# A nanobody against a bacterial deaminase

The starting design is a nanobody whose CDR loops rest against helices and adjoining loops of a bacterial 2-iminobutanoate/2-iminopropanoate deaminase.

Target: MRTFVTQGDGLPVWDSPISHAVVVNDICYLSGQLSIDSAGRHVPGSARQEAARAFDNLFAALAAAGFAREDLTFIDIAFIDLADLPEVNALYIALFAQGRRPARTIYQAAALPYGGRIKVMGVAIRDTAGQATTQA

Starting nanobody: EVQLVESGGGLVQTGDSLRLSCAASGSISNIYSMAWFRQAPGKQRELVARVFSTGKIHYADFAKVRFTISRDTAKQTVYLQMSSLRPEDTAVYYCAVDASLYEYWGQGTQVTVSS

Backbone model:
């Protein structure tokens, strides 16, 4: 059974035809997040500042879906300019514990929505089973 | 700087109950979840239970029946009620809070369950 997360505390209000997250069993598929405030407005800044807000939005969506940061298994980061990678990495290193960081891909995109500098998405998997009915 | 302070650990016998508490020393904005982890000697740290700001709760399989997580959002406090304790529950229990861009961890409280 699929669960669709379309709103939650601290999440941007979207006119977009997508969910913030879709949960299937113990797997959470997260839509891409950008530097967007709770009113749905792009907040421009340095790549580090935009990444910080995008990741905070991702973590908010993750929590709304009932998943924790440590459940993040895969992270995708789109850059408008890969020269920004060192400053975003400095932020990224602090977001996840050493030795427990998710798998990651990064790339340079031709454009991002809203003219953003950074877009992040991820997949989370819970290590523990969800609620299960056991009968003899 | 905000610190998490665990309490309620100790030495108990098999079958006993314990209640762990964890409180934040200051205000934490944008809390996503509060959790208990444990680490037994020679083992990796593992989730025991997590409560999300939405009210959703997730338990590890070993904890579902015997342990109950709860919180007091006004006090930024999370509790773990442990019942029917067994020697394999012996571990350091850590409180964690996931908020905004940060993970906060306590120093841990020892729980020792004797046979």
């Amino acid at each position: 059974m699929r669960t669709f997360v379309t709103q939650g505390d601290g999440l941007p209000v979207w006119d977009s035809p997508i969910s913030h997250a879709v949960v299937v069993n113990d797997i959470c598929y997260l839509s891409g997040q950008l530097s967007i405030d709770s009113a749905g407005r792009h907040v421009p800044g340095s790549a580090r500042q935009e990444a910080a807000r995008a990741f905070d939005n991702l973590f908010a969506a993750l929590a709304a879906a009932g998943f924790a940061r440590e459940d993040l298994t895969f992270i995708d980061i789109a850059f408008i300019d890969l020269a920004d990678l060192p400053e975003v990495n400095a932020l990224y290193i602090a977001l996840f514990a050493q030795g427990r960081r998710p798998a990651r891909t990064i790339y340079q995109a031709a454009a991002l929505p809203y003219g953003g500098r950074i877009k992040v998405m991820g997949v989370a998997i819970r290590d523990t089973a969800g609620q299960a009915t056991t009968q003899a | 700087e905000v610190q998490l302070v665990e309490s309620g650990g100790g030495l108990v016998q098999t079958g006993d109950s314990l209640r762990l508490s964890c409180a934040a020393s200051g205000s934490i904005s944008n809390i996503y979840s509060m959790a208990w982890f444990r680490q037994a000697p020679g083992k990796q740290r593992e989730l025991v239970a997590r409560v999300f700001s939405t009210g959703k709760i997730h338990y590890a399989d070993f904890a579902k029946v015997r342990f109950t997580i709860s919180r007091d959002t006004a006090k930024q406090t999370v509790y773990l009620q442990m019942s029917s304790l067994r020697p394999e529950d012996t571990a350091v229990y850590y409180c964690a809070v996931d908020a905004s861009l940060y993970e906060y961890w306590g120093q841990g409280t020892q729980v020792t369950v004797s046979s």

Numbering runs sequentially along each chain, without an antibody scheme. All structures and binding changes here come from computational prediction rather than measurement.

The nanobody's Tyr32 (CDR1) and Leu101 (CDR3) flank the target's Asp56 and Phe59, while its Phe52 (CDR2) covers the target's Ala63, Gly66 and Phe67. Salt bridges join nanobody Arg50 to target Glu70 and nanobody Asp98 to target Arg69. Every substitution is in the nanobody, and each mutant is compared with the reference, the best design so far.

## The hydrophobic contacts

What does p.Phe52Tyr + p.Leu101Met do, given that Phe52 lies on the target's Gly66–Phe67 loop and Leu101 against its Ala52, Phe55, Asp56, Phe59 and Leu95? The modelled interface deteriorates sharply, and no reliable placement emerges. An added hydroxyl or a more flexible chain could disturb the fit, but their effects cannot be separated.

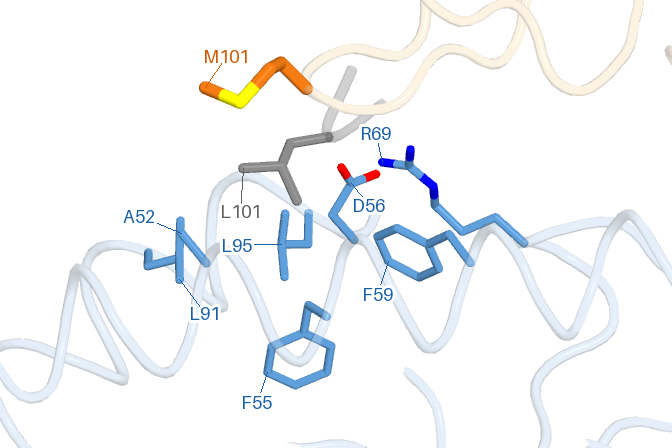
The p.Leu101Met mutant laid onto the reference pose near target Phe55, Phe59 and Leu95, with the old side chain gray, the new orange and target residues blue. Here and below, any dashes link polar atoms that lie close in one sampled model; the description keeps to bonds found in a majority of the models.

How does p.Phe52Leu + p.Tyr102Lys fare, replacing the ring over target Gly66 and a CDR3 tyrosine that grazes target Arg69? It is expected to be a much weaker binder, with an uncertain pose. Leucine offers less flat surface, and lysine may be repelled by the arginine.

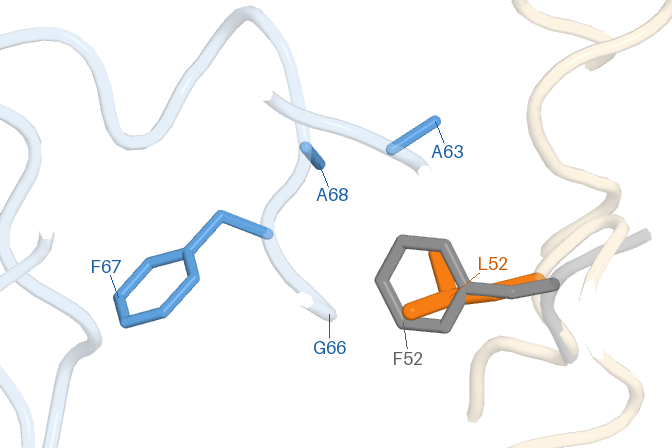
Substitution p.Phe52Leu beside target Ala63, Gly66 and Phe67.

Tyr32 hydrogen-bonds to target Asp56, and Leu101 nestles against target Phe55 and Phe59. What follows from p.Tyr32Ser + p.Leu101Thr? The pair is predicted to diminish binding greatly. The complex is unresolved, plausibly because small polar residues leave a hydrophobic surface uncovered.

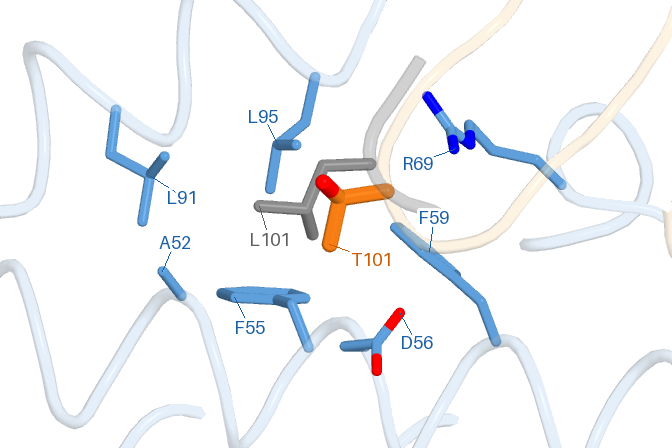
Substitution p.Leu101Thr near target Ala52, Phe55 and Phe59.

What about p.Tyr32Gln + p.Ser100Gln, where Tyr32 also covers target Phe59, Ala60 and Ala63, and Ser100's backbone bonds to target Arg69? Again the modelled interface deteriorates severely, leaving no trustworthy pose. Glutamine may replace the ring poorly, or crowd CDR3.

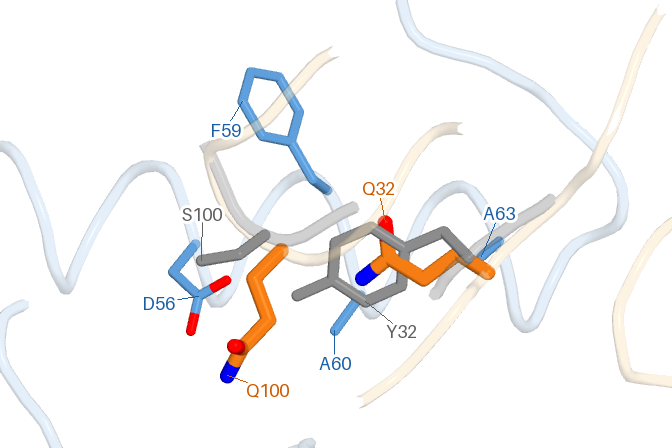
Substitutions p.Tyr32Gln + p.Ser100Gln with target Asp56, Phe59, Ala60 and Ala63.

Phe52 contacts target Gly66 and Phe67, whereas Thr54 only brushes target Ala64. What does p.Phe52Tyr + p.Thr54Ser bring? A far weaker binder is expected, with no dependable placement. The contacts do not explain why such conservative changes cost so much.

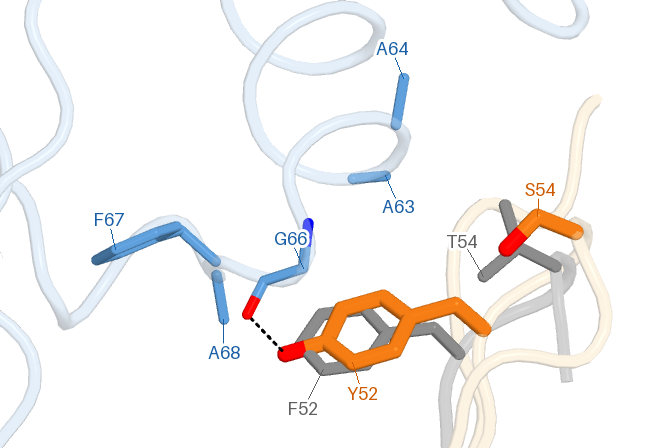
Substitutions p.Phe52Tyr + p.Thr54Ser near target Ala63, Ala64 and Phe67.

## CDR3 and the neighbouring loops

Ile57 in CDR2 has no lasting target contact, while Leu101 sits against target Phe55, Phe59 and Leu95. How does p.Ile57Thr + p.Leu101Ile compare? The modelled interface improves, and this mutant becomes the reference. Ile101 keeps leucine's contacts, including a backbone bond to target Arg69, and Thr57 stays clear of the target. Isoleucine's branching might steady CDR3, though the contacts reveal no cause.

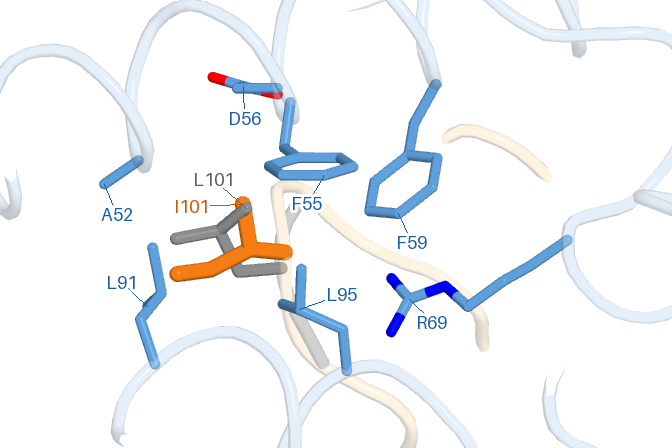
Substitution p.Leu101Ile among target Ala52, Phe55, Phe59 and Leu95.

What happens with p.Phe52Leu + p.Tyr59Thr, altering the ring on target Phe67 and a CDR2 tyrosine without steady contacts? Predicted binding diminishes steeply, and the pose is indeterminate. Both mutants with Leu52 fare this way, suggesting that the ring matters, although neither isolates it.

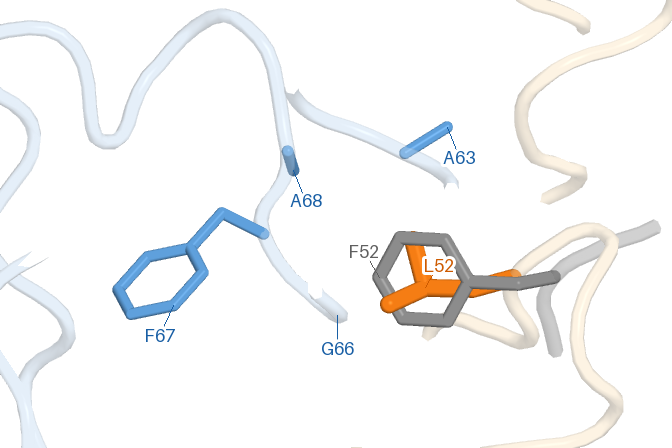
Substitution p.Phe52Leu against target Gly66, Phe67 and Ala68.

Ser100 bonds through its backbone to target Arg69, and Glu103 lies near the like-charged target Glu70. What is the effect of p.Ser100Lys + p.Glu103Ile? The modelled interface deteriorates greatly. Lys100 keeps the backbone bond and meets target Asp56, and Ile103 rests on target Arg69, but Ile101 loses target Phe55, Asp56 and Phe59. The long lysine may push its neighbour out, outweighing any relief from charge repulsion.

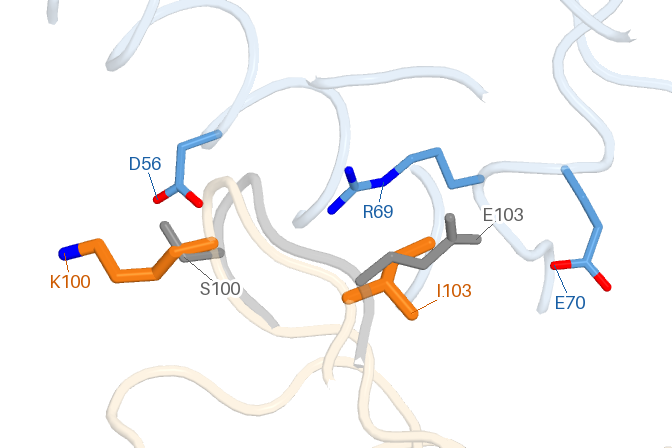
Substitutions p.Ser100Lys + p.Glu103Ile with target Asp56, Arg69 and Glu70.

Tyr32 and Phe52 both touch target Ala63. What does p.Tyr32Trp + p.Phe52Ile make of this surface? The mutant is expected to be a far weaker binder and cannot be placed reliably. Tryptophan may be too broad, or isoleucine a poor stand-in for a flat ring.

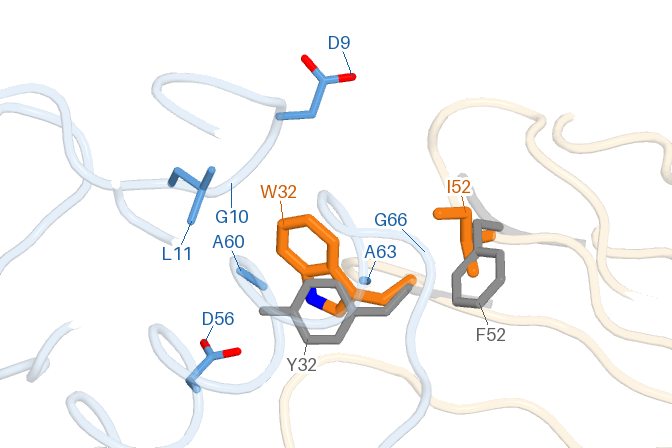
The p.Tyr32Trp + p.Phe52Ile mutant laid onto the reference pose near target Asp56, Ala63 and Gly66.

How does p.Arg50Trp + p.Ser100Gln behave, given CDR2 Arg50's salt bridge to target Glu70 and Ser100's backbone bond to target Arg69? It is predicted to diminish binding heavily, with no settled pose. Tryptophan cannot supply the charge, and Gln100 is again a possible source of crowding.

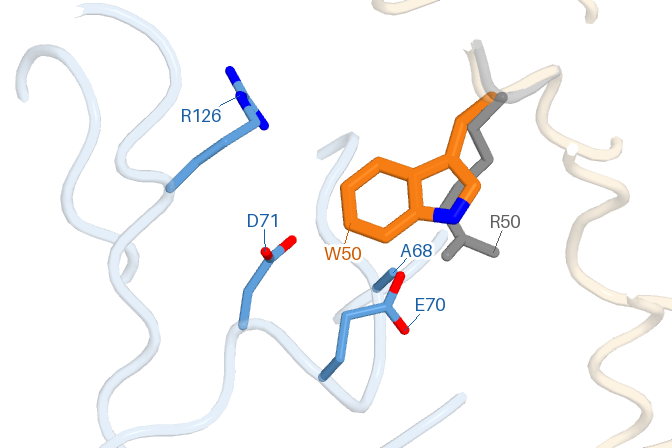
The p.Arg50Trp mutant laid onto the reference pose beside target Ala68, Glu70 and Asp71.

What if p.Tyr32Met + p.Phe52Val replaces the rings over target Phe59 and Phe67? The modelled interface deteriorates drastically, and the nanobody's position is uncertain. Both residues remain hydrophobic, which suggests that shape or hydrogen bonding also counts.

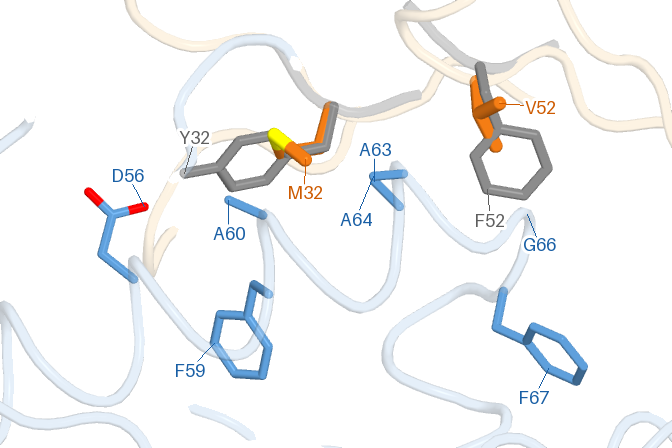
The p.Tyr32Met + p.Phe52Val mutant laid onto the reference pose near target Asp56, Phe59 and Phe67.

And p.Tyr32Met + p.Thr54Ser, changing the partner of target Asp56 and a threonine that skims target Ala63 and Ala64? A weaker binder is expected. Met32 still covers target Phe59, Ala60 and Ala63 but loses the hydrogen bonds, and Ser54 loses contact. Ser100 now bonds to target Asp56, while Asp98 eases off target Arg69 and nears target Glu70. Since a pose survives with Met32, Val52 probably contributed to the previous collapse.

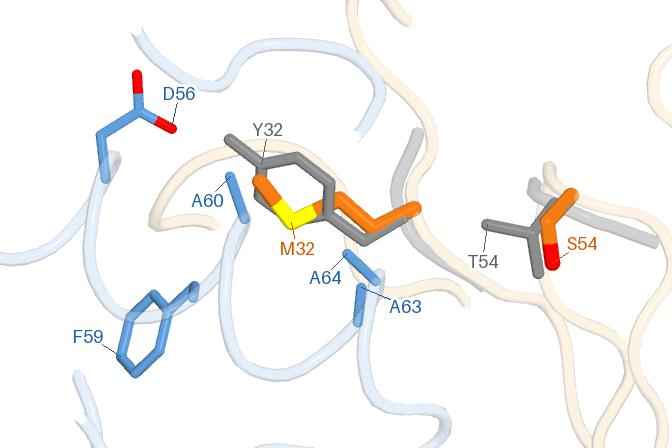
Substitutions p.Tyr32Met + p.Thr54Ser near target Asp56, Phe59 and Ala64.

## CDR2 and the target backbone

Phe52 lies over target Gly66 and Phe67, and His58 leans on target Arg126. What comes of p.Phe52Tyr + p.His58Arg? The pair is predicted to boost binding and joins the reference. In a shifted pose, Tyr52 hydrogen-bonds to the backbone of target Gly66 and Phe67, and Arg58 forms a salt bridge with target Asp71. Ser100 gains a bond to target Asp56, while Ile101 leaves target Leu95. Tyr52 appeared in two much poorer mutants, so any benefit probably depends on its company, perhaps Arg58 or the retained Thr57 and Ile101.

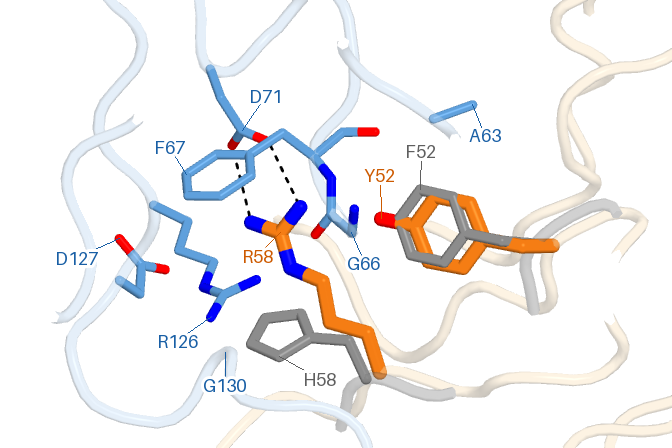
Substitutions p.Phe52Tyr + p.His58Arg with target Gly66, Phe67, Asp71 and Arg126.

Where does p.Arg50Tyr + p.Tyr52Phe lead, with Arg50 paired to target Glu70 and Tyr52 bonded to the target backbone? The modelled interface deteriorates. Both rings touch target Ala68, and Ile101 regains target Leu95, but the salt bridge and backbone bonds disappear. The extra packing apparently cannot repay those polar losses.

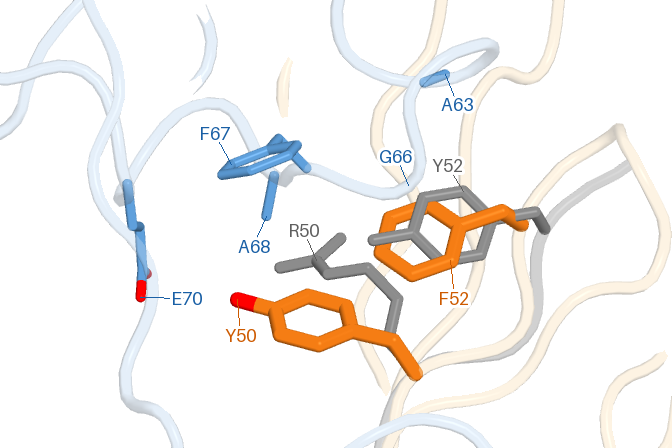
Substitutions p.Arg50Tyr + p.Tyr52Phe beside target Gly66, Phe67, Ala68 and Glu70.

Tyr32 bonds to target Asp56, and Tyr52 to target Gly66 and Phe67. How does p.Tyr32Arg + p.Tyr52Phe fare? It is expected to be a weaker binder. Arg32 forms a salt bridge with target Asp56 and preserves tyrosine's packing, but Phe52 loses the backbone bonds and target Ala63. Removing the hydroxyl, common to this mutant and the previous one, is a plausible cause.

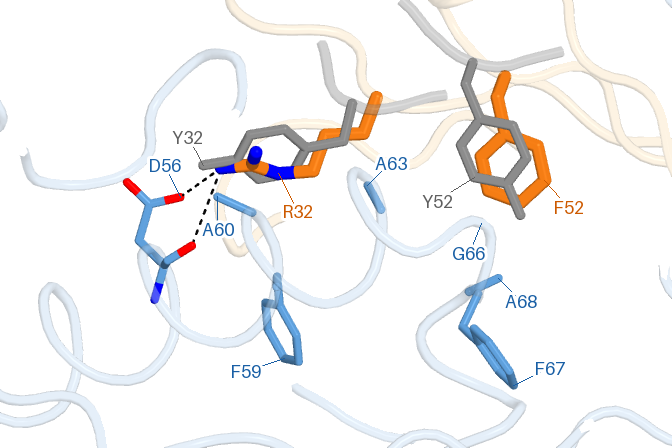
Substitutions p.Tyr32Arg + p.Tyr52Phe near target Asp56, Phe59, Gly66 and Phe67.

## The charged rim

What does p.Tyr32Arg + p.Glu103Leu do, with Tyr32 bonded to target Asp56 and Glu103 touching target Arg69 close to target Glu70? The modelled interface improves, so both substitutions enter the reference. Arg32 pairs with target Asp56 while covering target Phe59, Ala60 and Ala63. Leu103 stays on target Arg69 without the charge repulsion, though Ile101 loses target Phe59. Arg32 was also in the previous mutant, so keeping Tyr52, adding Leu103 or both likely make the difference.

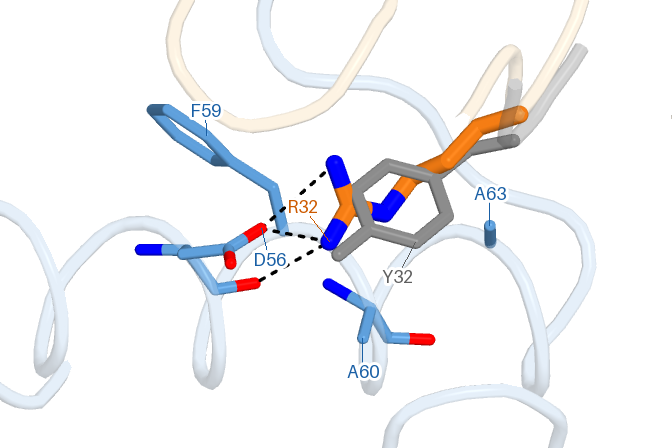
Substitution p.Tyr32Arg with target Asp56, Phe59, Ala60 and Ala63.

Arg58 pairs with target Asp71, and Ser100 bonds to target Asp56 and Arg69. What results from p.Arg58Val + p.Ser100Asn? The pair is predicted to diminish binding sharply. Val58 merely grazes target Gly130 and Ala132, and Asn100 only brushes target Asp56, Phe59 and Arg69. Losing polar anchors in separate loops probably explains the drop.

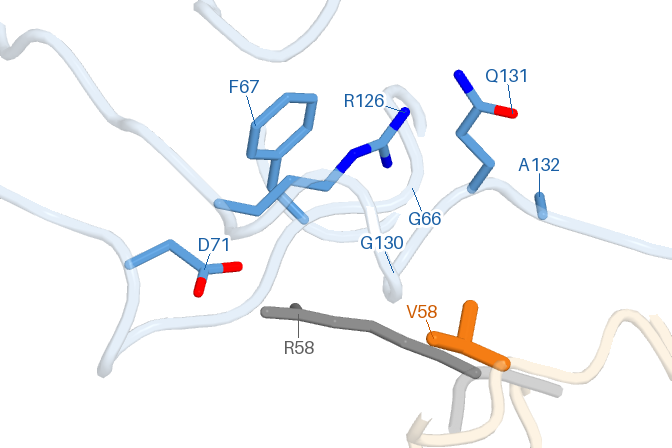
Substitution p.Arg58Val near target Asp71, Arg126, Gly130 and Ala132.

How does p.Arg32Ala + p.Thr57Trp compare, when Arg32 spans target Asp56 to Ala63 and Thr57 just reaches target Thr133? A weaker binder is expected. Ala32 retains only faint contact with target Ala63, while Trp57 settles against target Gly130 and Ala132. That peripheral gain seems too small to replace the salt bridge and helix packing.

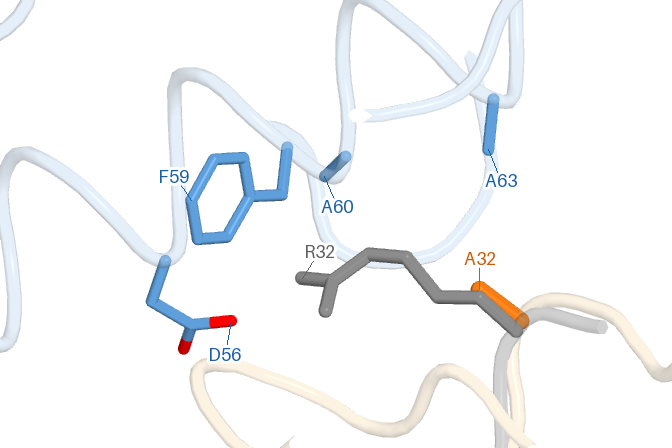
Substitution p.Arg32Ala beside target Asp56, Phe59, Ala60 and Ala63.

## The interface as a whole

The best design carries p.Tyr32Arg + p.Phe52Tyr + p.Ile57Thr + p.His58Arg + p.Leu101Ile + p.Glu103Leu. Its interface is modelled with confidence, and it is expected to be a much stronger binder than the start.

Final nanobody: EVQLVESGGGLVQTGDSLRLSCAASGSISNIRSMAWFRQAPGKQRELVARVYSTGKTRYADFAKVRFTISRDTAKQTVYLQMSSLRPEDTAVYYCAVDASIYLYWGQGTQVTVSS

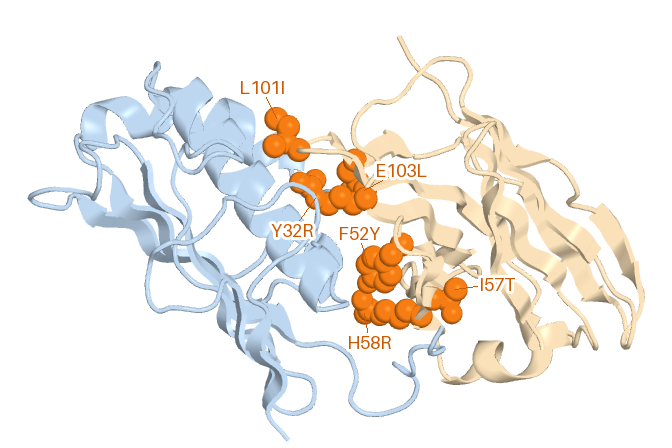
The final complex, with the target pale blue, the nanobody pale orange and side chains that differ from the start as orange spheres.

The predictions favor hydrophobic packing bordered by matched charges. Nanobody arginines at 32, 50 and 58 meet target Asp56, Glu70 and Asp71, respectively, and nanobody Asp98 meets target Arg69. Position 52 suits an aromatic ring, with tyrosine bonding to the target's Gly66–Phe67 backbone in the final setting. CDR3 does best with a small serine at 100, a branched hydrophobe at 101 against target Ala52 and Phe55, and an uncharged leucine at 103 on target Arg69.

The predictions disfavor aliphatic residues at 52, larger residues at 100, short ones at 32 and removal of the salt bridges. Because substitutions always came in pairs, these preferences are inferences about combinations.